Q: The target is thioredoxin from Campylobacterota: MKKITISLILIVLTLLAHDFGNVPEKKLSQIKKDRPLMVMIGKTHCIWCDSMAPQIKEIKEQYPKTVIYYMNVDKAPLDAINNNISELPVQLFYDKNGKEVARHVGYINKKGLLEYLRKYGVLVE

The starting nanobody, numbered sequentially along its chain, is: EVQLVESGGGLVQAGGSLRLSCVASGISIKNAVMAWYRQPPGNERDWVATIFGSLEFYADSVKGRFTVSRDNAKNTLYLQMNSLEPEDTATYYCWDRNRKIWGQGTLVTVSS

Co-folded model of the target and the binder:
């Protein structure tokens, strides 16, 4: 039973490594920026991106009206280059006028990310 | 004076490999957005690869075959080209996106 449980946990963890849940995937150039929103920038096989994915999934589940997008830089190389993405992960924050008002570079946990979402007016409680 | 100087081009048979170098002088490429472009005979210049910070980006046509890298200590940008095809025949150019500076190019000819 322990061997089967350990193997099942490993399989489930592998399947969820890049699961952002209900967060839609879009290129930055295709996102309509007419409201406060966050864009999570990452890629597959990025350890810190994978560590953030379940926490962002939880945020979207708890705050379904909060607008969050995901962009994979390997699917959108020009969007990444044009927005000065030089490392991963990155979280970009936009106001209602489509202006980038903040960005965070690197890993940040759910608690810290919620603080950013509140500070920059993105969180819809 | 700022210069980008490419080298390593030549004639190679299909399936072969080449490594291109681009030595920068007068500037540091450490924090630059550096790219490789290529111009096939009689055609427009096409994007090949870009390196920016720790990230590498590739055109679909070269993914899995080409690798861009840099050595900051030598101030040199590289393009490792494997599994070369005749369609890869072109003059290859190094480009500094920040300063909008091109190198002189190095010719790669892939024979069938």
């Amino acid at each position: 039973m322990k061997k089967i449980t350990i193997s099942l946990i490993l399989i489930v963890l592998t399947l969820l490594a890049h699961d952002f849940g209900n967060v839609p995937e879009k290129k930055l150039s295709q996102i309509k920026k007419d409201r406060p929103l966050m864009v999570m920038i990452g890629k597959t096989h990025c350890i810190w991106c994978d560590s953030m994915a379940p926490q962002i999934k939880e945020i979207k589940e708890q705050y379904p009206k909060t607008v969050i997008y995901y962009m994979n830089v390997d699917k959108a190389p020009l969007d990444a280059i044009n927005n000065n993405i030089s490392e991963l992960p990155v979280q970009l924050f936009y106001d209602k006028n489509g202006k980038e008002v903040a960005r965070h570079v690197g890993y940040i946990n759910k608690k810290g990310l919620l603080e950013y979402l509140r500070k920059y007016g993105v969180l819809v409680e | 004076e700022v210069q980008l100087v490419e080298s390593g081009g030549g004639l190679v048979q299909a399936g072969g490999s080449l490594r291109l170098s681009c030595v920068a002088s007068g500037i540091s490429i450490k924090n630059a957005v550096m790219a490789w472009y290529r111009q096939p005979p009689g055609n427009e210049r096409d994007w090949v690869a870009t390196i920016f910070g720790s990230l590498e980006f590739y055109a679909d046509s070269v993914k899995g075959r080409f690798t861009v890298s840099r050595d900051n200590a030598k101030n040199t940008l590289y393009l490792q080209m494997n599994s070369l095809e005749p369609e890869d025949t072109a003059t290859y150019y190094c480009w500094d996106r920040n300063r909008k500076i091109w190198g002189q190019g190095t010719l790669v000819t892939v024979s069938s």

A: All structures and binding outcomes here are computed predictions, not measurements.

Q: Would the nanobody variant F52G/R97Y bind better or worse than the starting template?

A: Far worse, by prediction. In the template, F52 lies against target N84, I85 and S86, while R97 contacts target I81 and hydrogen-bonds to N82. The variant has no reliable pose. Losing either the ring or the arginine could be responsible.

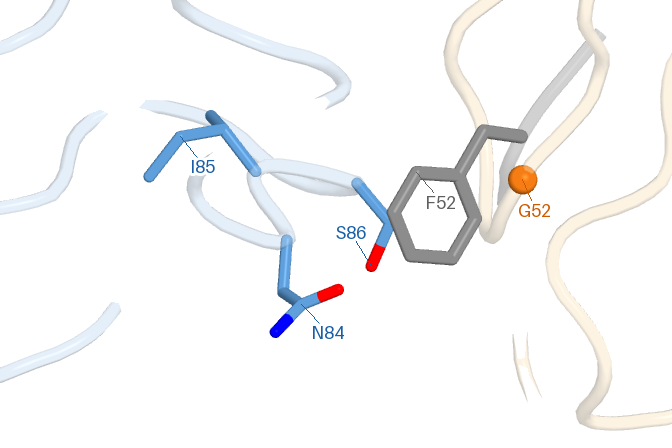
F52G is shown beside target N84, I85 and S86, with the old side chain gray, the new one orange and target residues blue. Throughout, dashed lines are the polar contacts of just the one model drawn; the description keeps to bonds found in a majority of the models.

Q: Does F52H/R97K strengthen, weaken or preserve binding?

A: Strengthens, by this estimate, and it becomes the template. H52 keeps target N84 and S86 but loses I85. K97 keeps target I81 without the bond to N82, and the binder's framework W47 gains contact with I81. That added hydrophobic contact may help, but neither substitution can be credited alone.

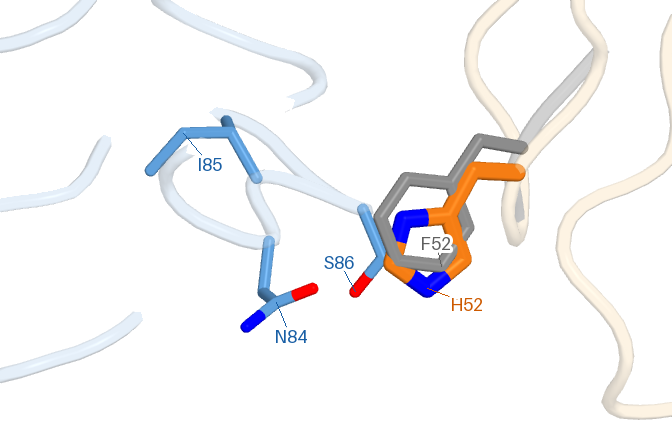
F52H is shown with target N84, I85 and S86.

Q: How is binding affected by L55Y/K97N?

A: Very negatively, the prediction says. L55 in CDR2 nestles against target I85 through L88, and K97 in CDR3 rests on target I81. The variant cannot be placed confidently. Tyrosine may be too bulky, or asparagine too short.

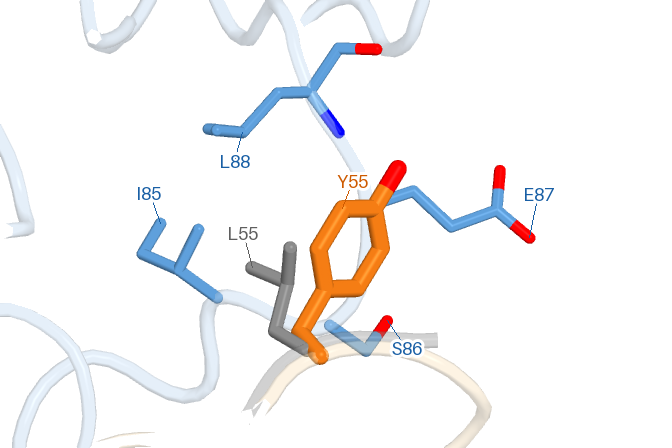
L55Y is overlaid on the template's pose beside target I85 through L88.

Q: How does T50D/L55W/Y58E/K97M stack up against the template?

A: Far behind in predicted binding, with no dependable pose. Binder T50 and K97 ordinarily meet target I81, L55 meets the target's 85–88 loop, and Y58 grazes target P77. A charge beside isoleucine or an oversized tryptophan could each be costly.

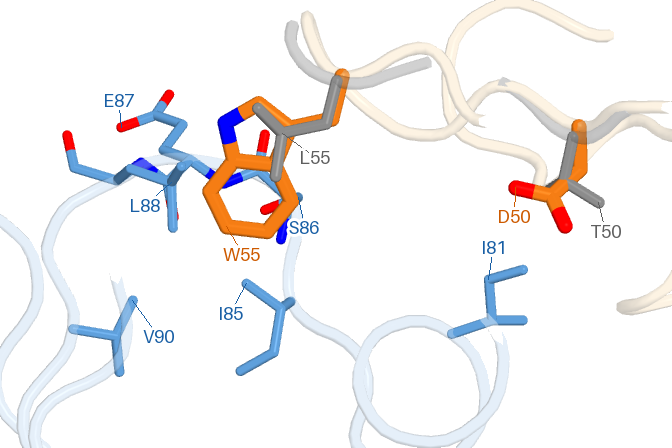
L55W and T50D are overlaid on the template's pose near target I81 and I85 through L88.

Q: Judge L55I/F57V: does binding drop?

A: Yes, predicted binding drops steeply, and no clear pose emerges. Binder L55 fits against the target loop, while F57 covers target V73, P77, A80 and I81. Both replacements remain hydrophobic, which suggests that shape and reach matter too.

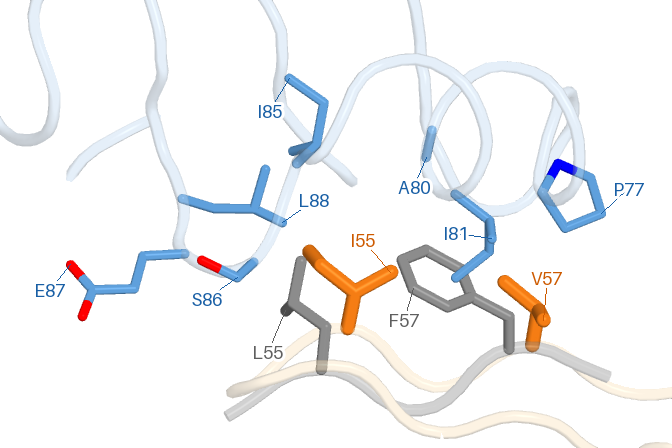
L55I/F57V is shown with target P77, A80, I81 and I85 through L88.

Q: Is K97R affinity-enhancing, affinity-reducing or affinity-neutral?

A: Affinity-neutral, as modelled, so the template keeps lysine. Arginine retains the contact with target I81 and adds a hydrogen bond to N82. That bond brings no evident benefit, perhaps because it merely replaces bonds to water.

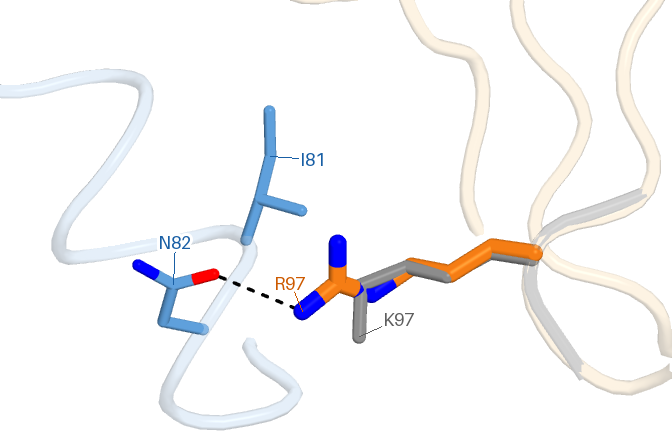
K97R is shown beside target I81 and N82.

Q: Would I29L/H52W bind better or worse than the template?

A: Far worse, by prediction. Position 29 in CDR1 makes no lasting target contact either way. W52 keeps target N84 and S86 and adds I81, but binder S54 loses a hydrogen bond to the target's S86 backbone. The larger ring may push CDR2 out of alignment.

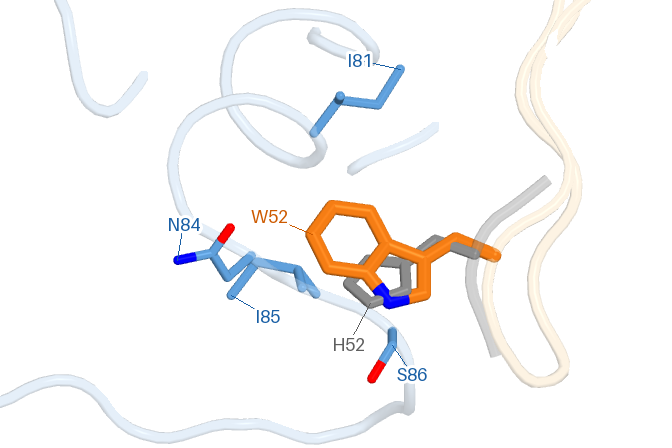
H52W is shown with target I81, N84, I85 and S86.

Q: What is your best estimate for G53P/L55D: does it strengthen, weaken or preserve binding?

A: Weakens it greatly, by this estimate, leaving no trustworthy pose. Binder G53 skims target S86, and L55 lies along the same loop. Proline could distort the CDR2 turn, while aspartate would replace a hydrophobic contact with a negative charge near target E87.

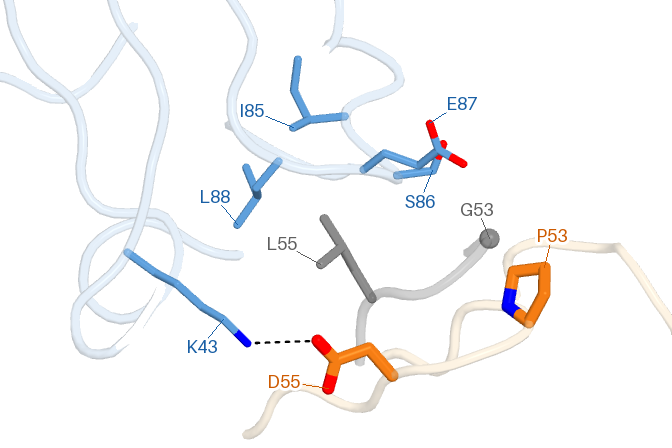
G53P/L55D is shown with target K43 and I85 through L88.

Q: What does M34I/H52W/E56T/K97L do to binding?

A: It harms predicted binding severely. Binder M34 and E56 have no stable target contacts, whereas H52 meets target N84 and S86, and K97 meets I81. The variant's placement is uncertain. Tryptophan at 52 is again a suspect, though it is not isolated.

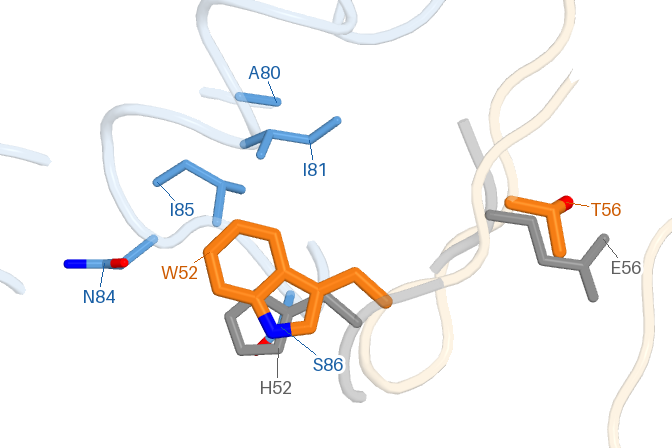
H52W and E56T are shown with target A80, I81 and N84 through S86.

Q: How does T50V/Y58F compare with the template?

A: Behind it, as computed. V50 contacts target I81 as threonine does, but F58 loses tyrosine's faint touch on target P77, and binder K97 comes off I81. Each substitution removes a hydroxyl, and the contacts do not reveal which matters.

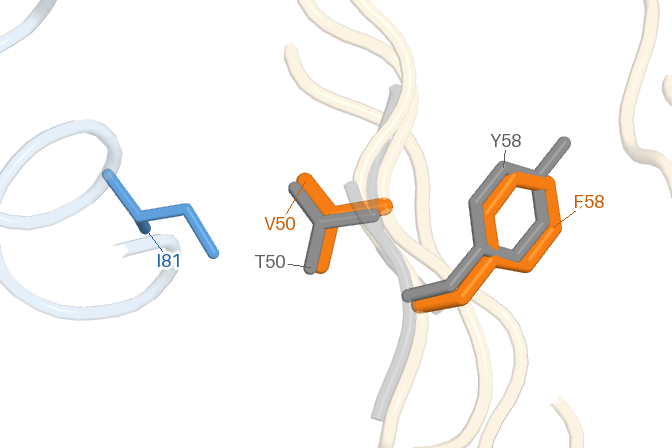
T50V/Y58F is shown with target I81.

Q: Does binding drop with H52F/E56T/F57Y/Y58F?

A: No, predicted binding climbs, and this becomes the template. F52 regains target I85 alongside N84 and S86. Y57 still covers target V73, P77, A80 and I81, and adds a hydrogen bond to the I85 backbone. Binder position 56 stays off the target, and 58 only brushes target P77. Adding a hydroxyl while keeping the ring at 57 is a plausible gain, but the substitutions come together.

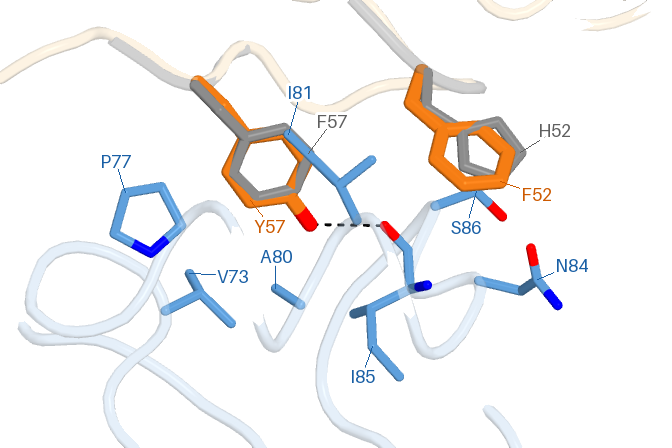
F57Y and H52F are shown with target V73, P77, A80, I81 and N84 through S86.

Q: How would you categorise the effect of L55K/F58N on affinity?

A: Strongly affinity-reducing, by prediction, with no convincing pose. Binder F58 only grazes target P77, so the likelier cause is L55K, which puts a charge where leucine lies against target I85 through L88. Nearby target E87 apparently offers no rescue.

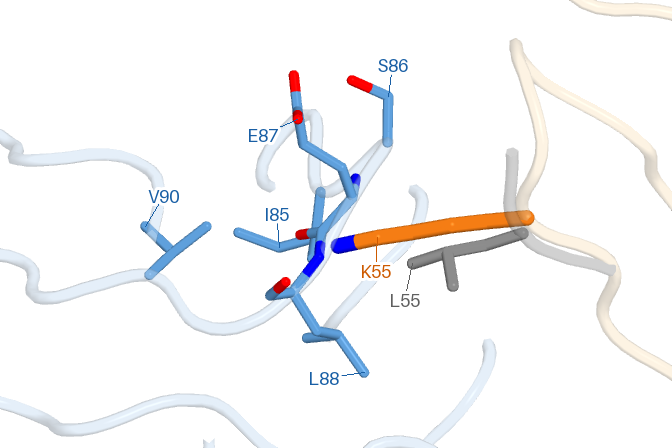
L55K is overlaid on the template's pose near target I85 through L88 and V90.

Q: Would L55F alone bind better or worse?

A: Far worse, as modelled. Leucine's fit against target I85 through L88 gives way to an unresolved pose. This isolates binder position 55: even a hydrophobic ring is a poor replacement, probably because the site suits leucine's size and branching.

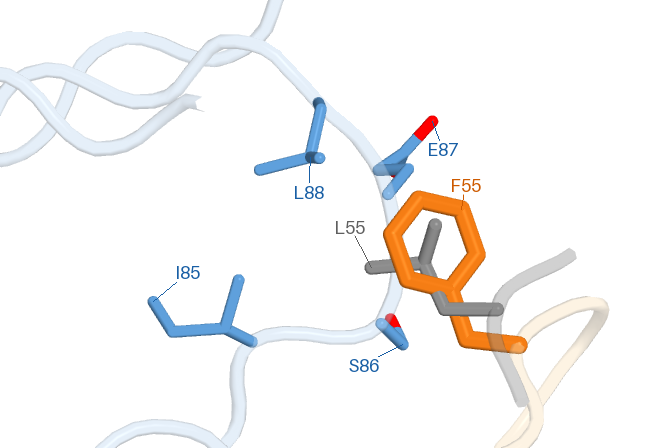
L55F is shown beside target I85 through L88.

Q: Do you expect G53A/F58V to strengthen, weaken or preserve binding?

A: Weaken it greatly, by this estimate. The light touches on target S86 and P77 persist, but binder S54 loses its backbone-to-backbone hydrogen bond with S86. Glycine may permit a turn that alanine strains, although F58V could also contribute.

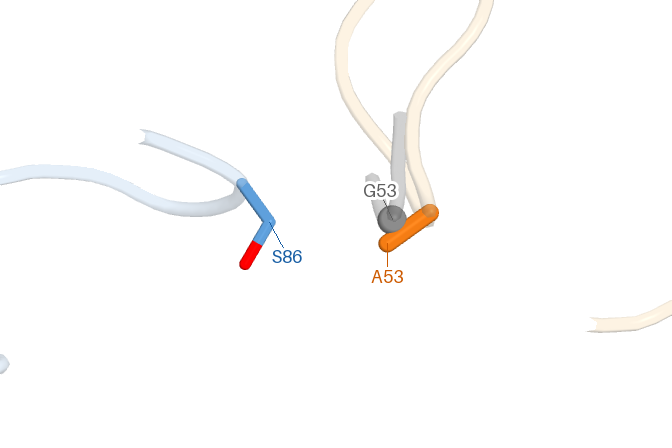
G53A is shown beside target S86.

Q: How is binding affected by S54T/Y57K?

A: Very negatively, in the prediction, and no pose is reliable. Binder S54 bonds to the target's S86 backbone, while Y57 covers the patch around target P77 and bonds to I85. Lysine lacks that broad ring, and threonine's extra methyl may crowd the turn.

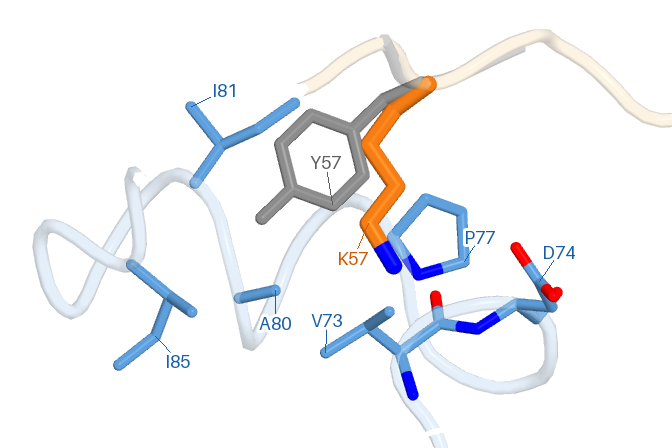
Y57K is overlaid on the template's pose near target V73, P77, A80, I81 and I85.

Q: How does K97R stack up against the present template?

A: Ahead of it in predicted binding, so it is carried forward. K97 only skims target I81 here, whereas arginine hydrogen-bonds to the I81 backbone and to N84. Binder F52 loses contact with target I85. The same substitution is neutral in the earlier template, where it bonds to target N82, so its value seems to depend on the surrounding residues.

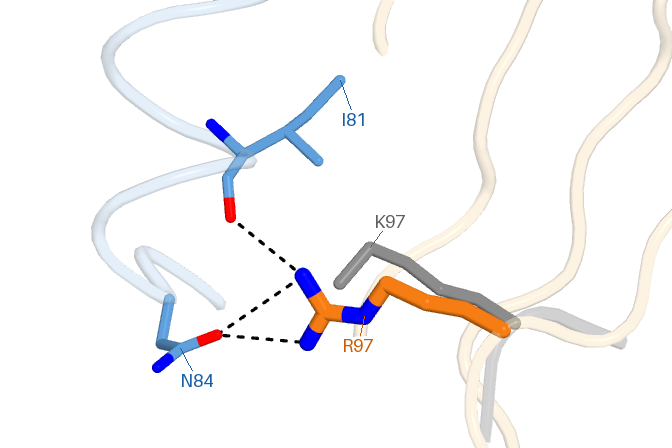
K97R is shown beside target I81 and N84.

Q: Judge F52N/Y57I: does binding drop?

A: Yes, computed binding drops sharply. N52 keeps target S86 and forms hydrogen bonds to N84 and the I85 backbone, but I57 loses target A80 and tyrosine's bond to I85. Elsewhere, binder W47 loses target L78, binder L55 trades target E87 for a backbone bond with S86, and binder R97 settles on target I81, bonding to N82 instead of N84. The new hydrogen bonds apparently cannot make up for the lost rings.

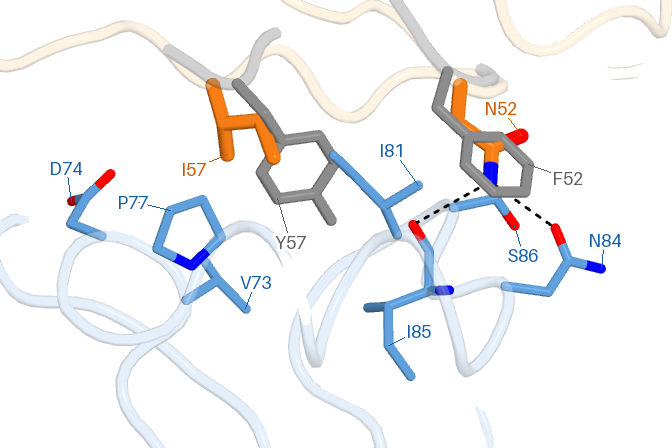
F52N/Y57I is shown with target V73, P77, I81 and N84 through S86.

Q: Is G53H/S54Q affinity-enhancing, affinity-reducing or neutral?

A: Affinity-reducing, by prediction. H53 contacts target S86 more fully than glycine does, and binder F52 regains target I85. However, Q54 merely brushes S86, giving up serine's hydrogen bonds to its backbone. That loss probably outweighs the added contact.

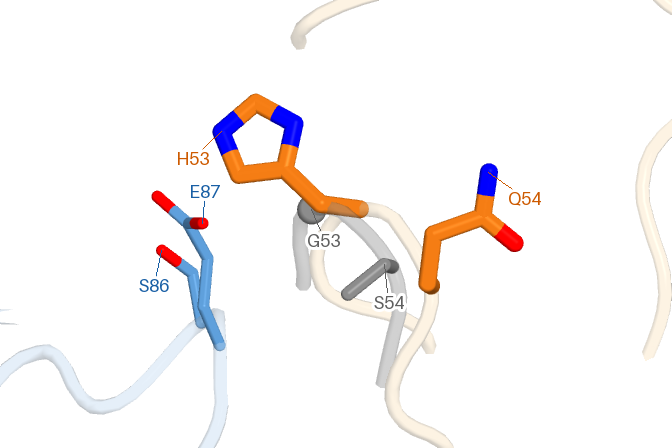
G53H/S54Q is shown with target S86 and E87.

Q: Would Y57Q bind better or worse than the template?

A: Far worse, as predicted, with no credible pose. Tyrosine spans target V73, P77, A80 and I81 while bonding to the I85 backbone. Glutamine can also form hydrogen bonds, so the missing aromatic surface is the likely problem.

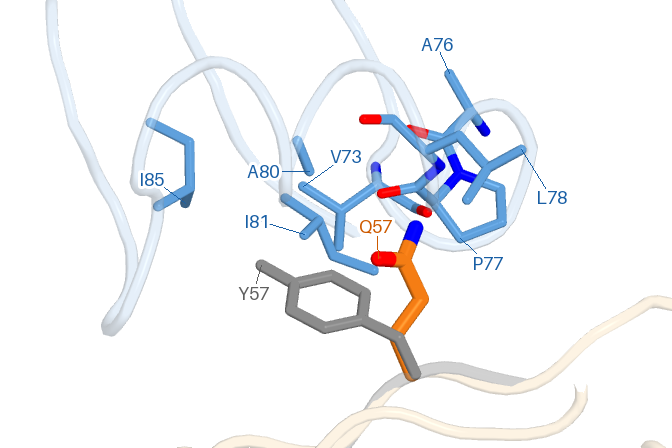
Y57Q is overlaid on the template's pose near target V73, P77, A80, I81 and I85.

Q: Which design is best overall?

A: The last template, whose predicted binding is far better than the start's and whose modelled interface is confident. Its net substitutions are E56T/F57Y/Y58F, since positions 52 and 97 return to their original residues.

Its sequence is: EVQLVESGGGLVQAGGSLRLSCVASGISIKNAVMAWYRQPPGNERDWVATIFGSLTYFADSVKGRFTVSRDNAKNTLYLQMNSLEPEDTATYYCWDRNRKIWGQGTLVTVSS

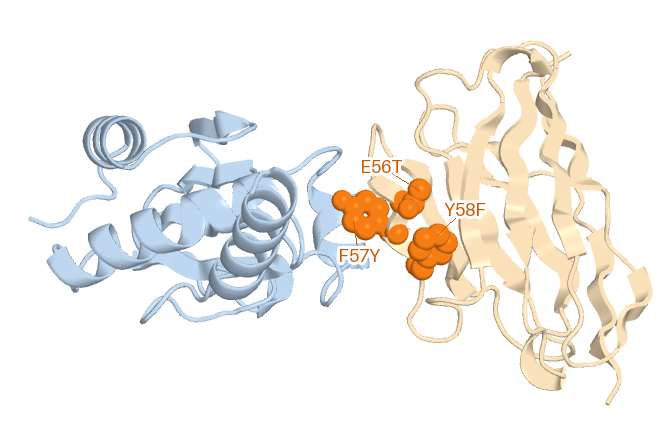
The whole final complex shows the target in pale blue, the binder in pale orange and the side chains of E56T/F57Y/Y58F as orange spheres.

Q: What does this target want from a binder?

A: The predictions favor a CDR2 that covers the hydrophobic patch of target V73, P77, A80 and I81 while hydrogen-bonding to the backbone of the adjoining loop. On the binder, that means an aromatic ring at 57, with tyrosine able to do both jobs, leucine at 55, and a modest ring, phenylalanine or histidine, at 52. G53 and S54 appear to preserve the bonds to target S86.

Around this core, binder W47 and T50 rest on the target helix, framework K63 bonds to the target's D74 backbone, and arginine is favored at 97 when it can reach target N84 and the I81 backbone.

The predictions most directly disfavor phenylalanine at binder position 55 and glutamine at 57. Combined substitutions also argue against other replacements for L55, non-aromatic residues at 57, tryptophan or small residues at 52, and changes to the 53–54 turn, even when they add contacts.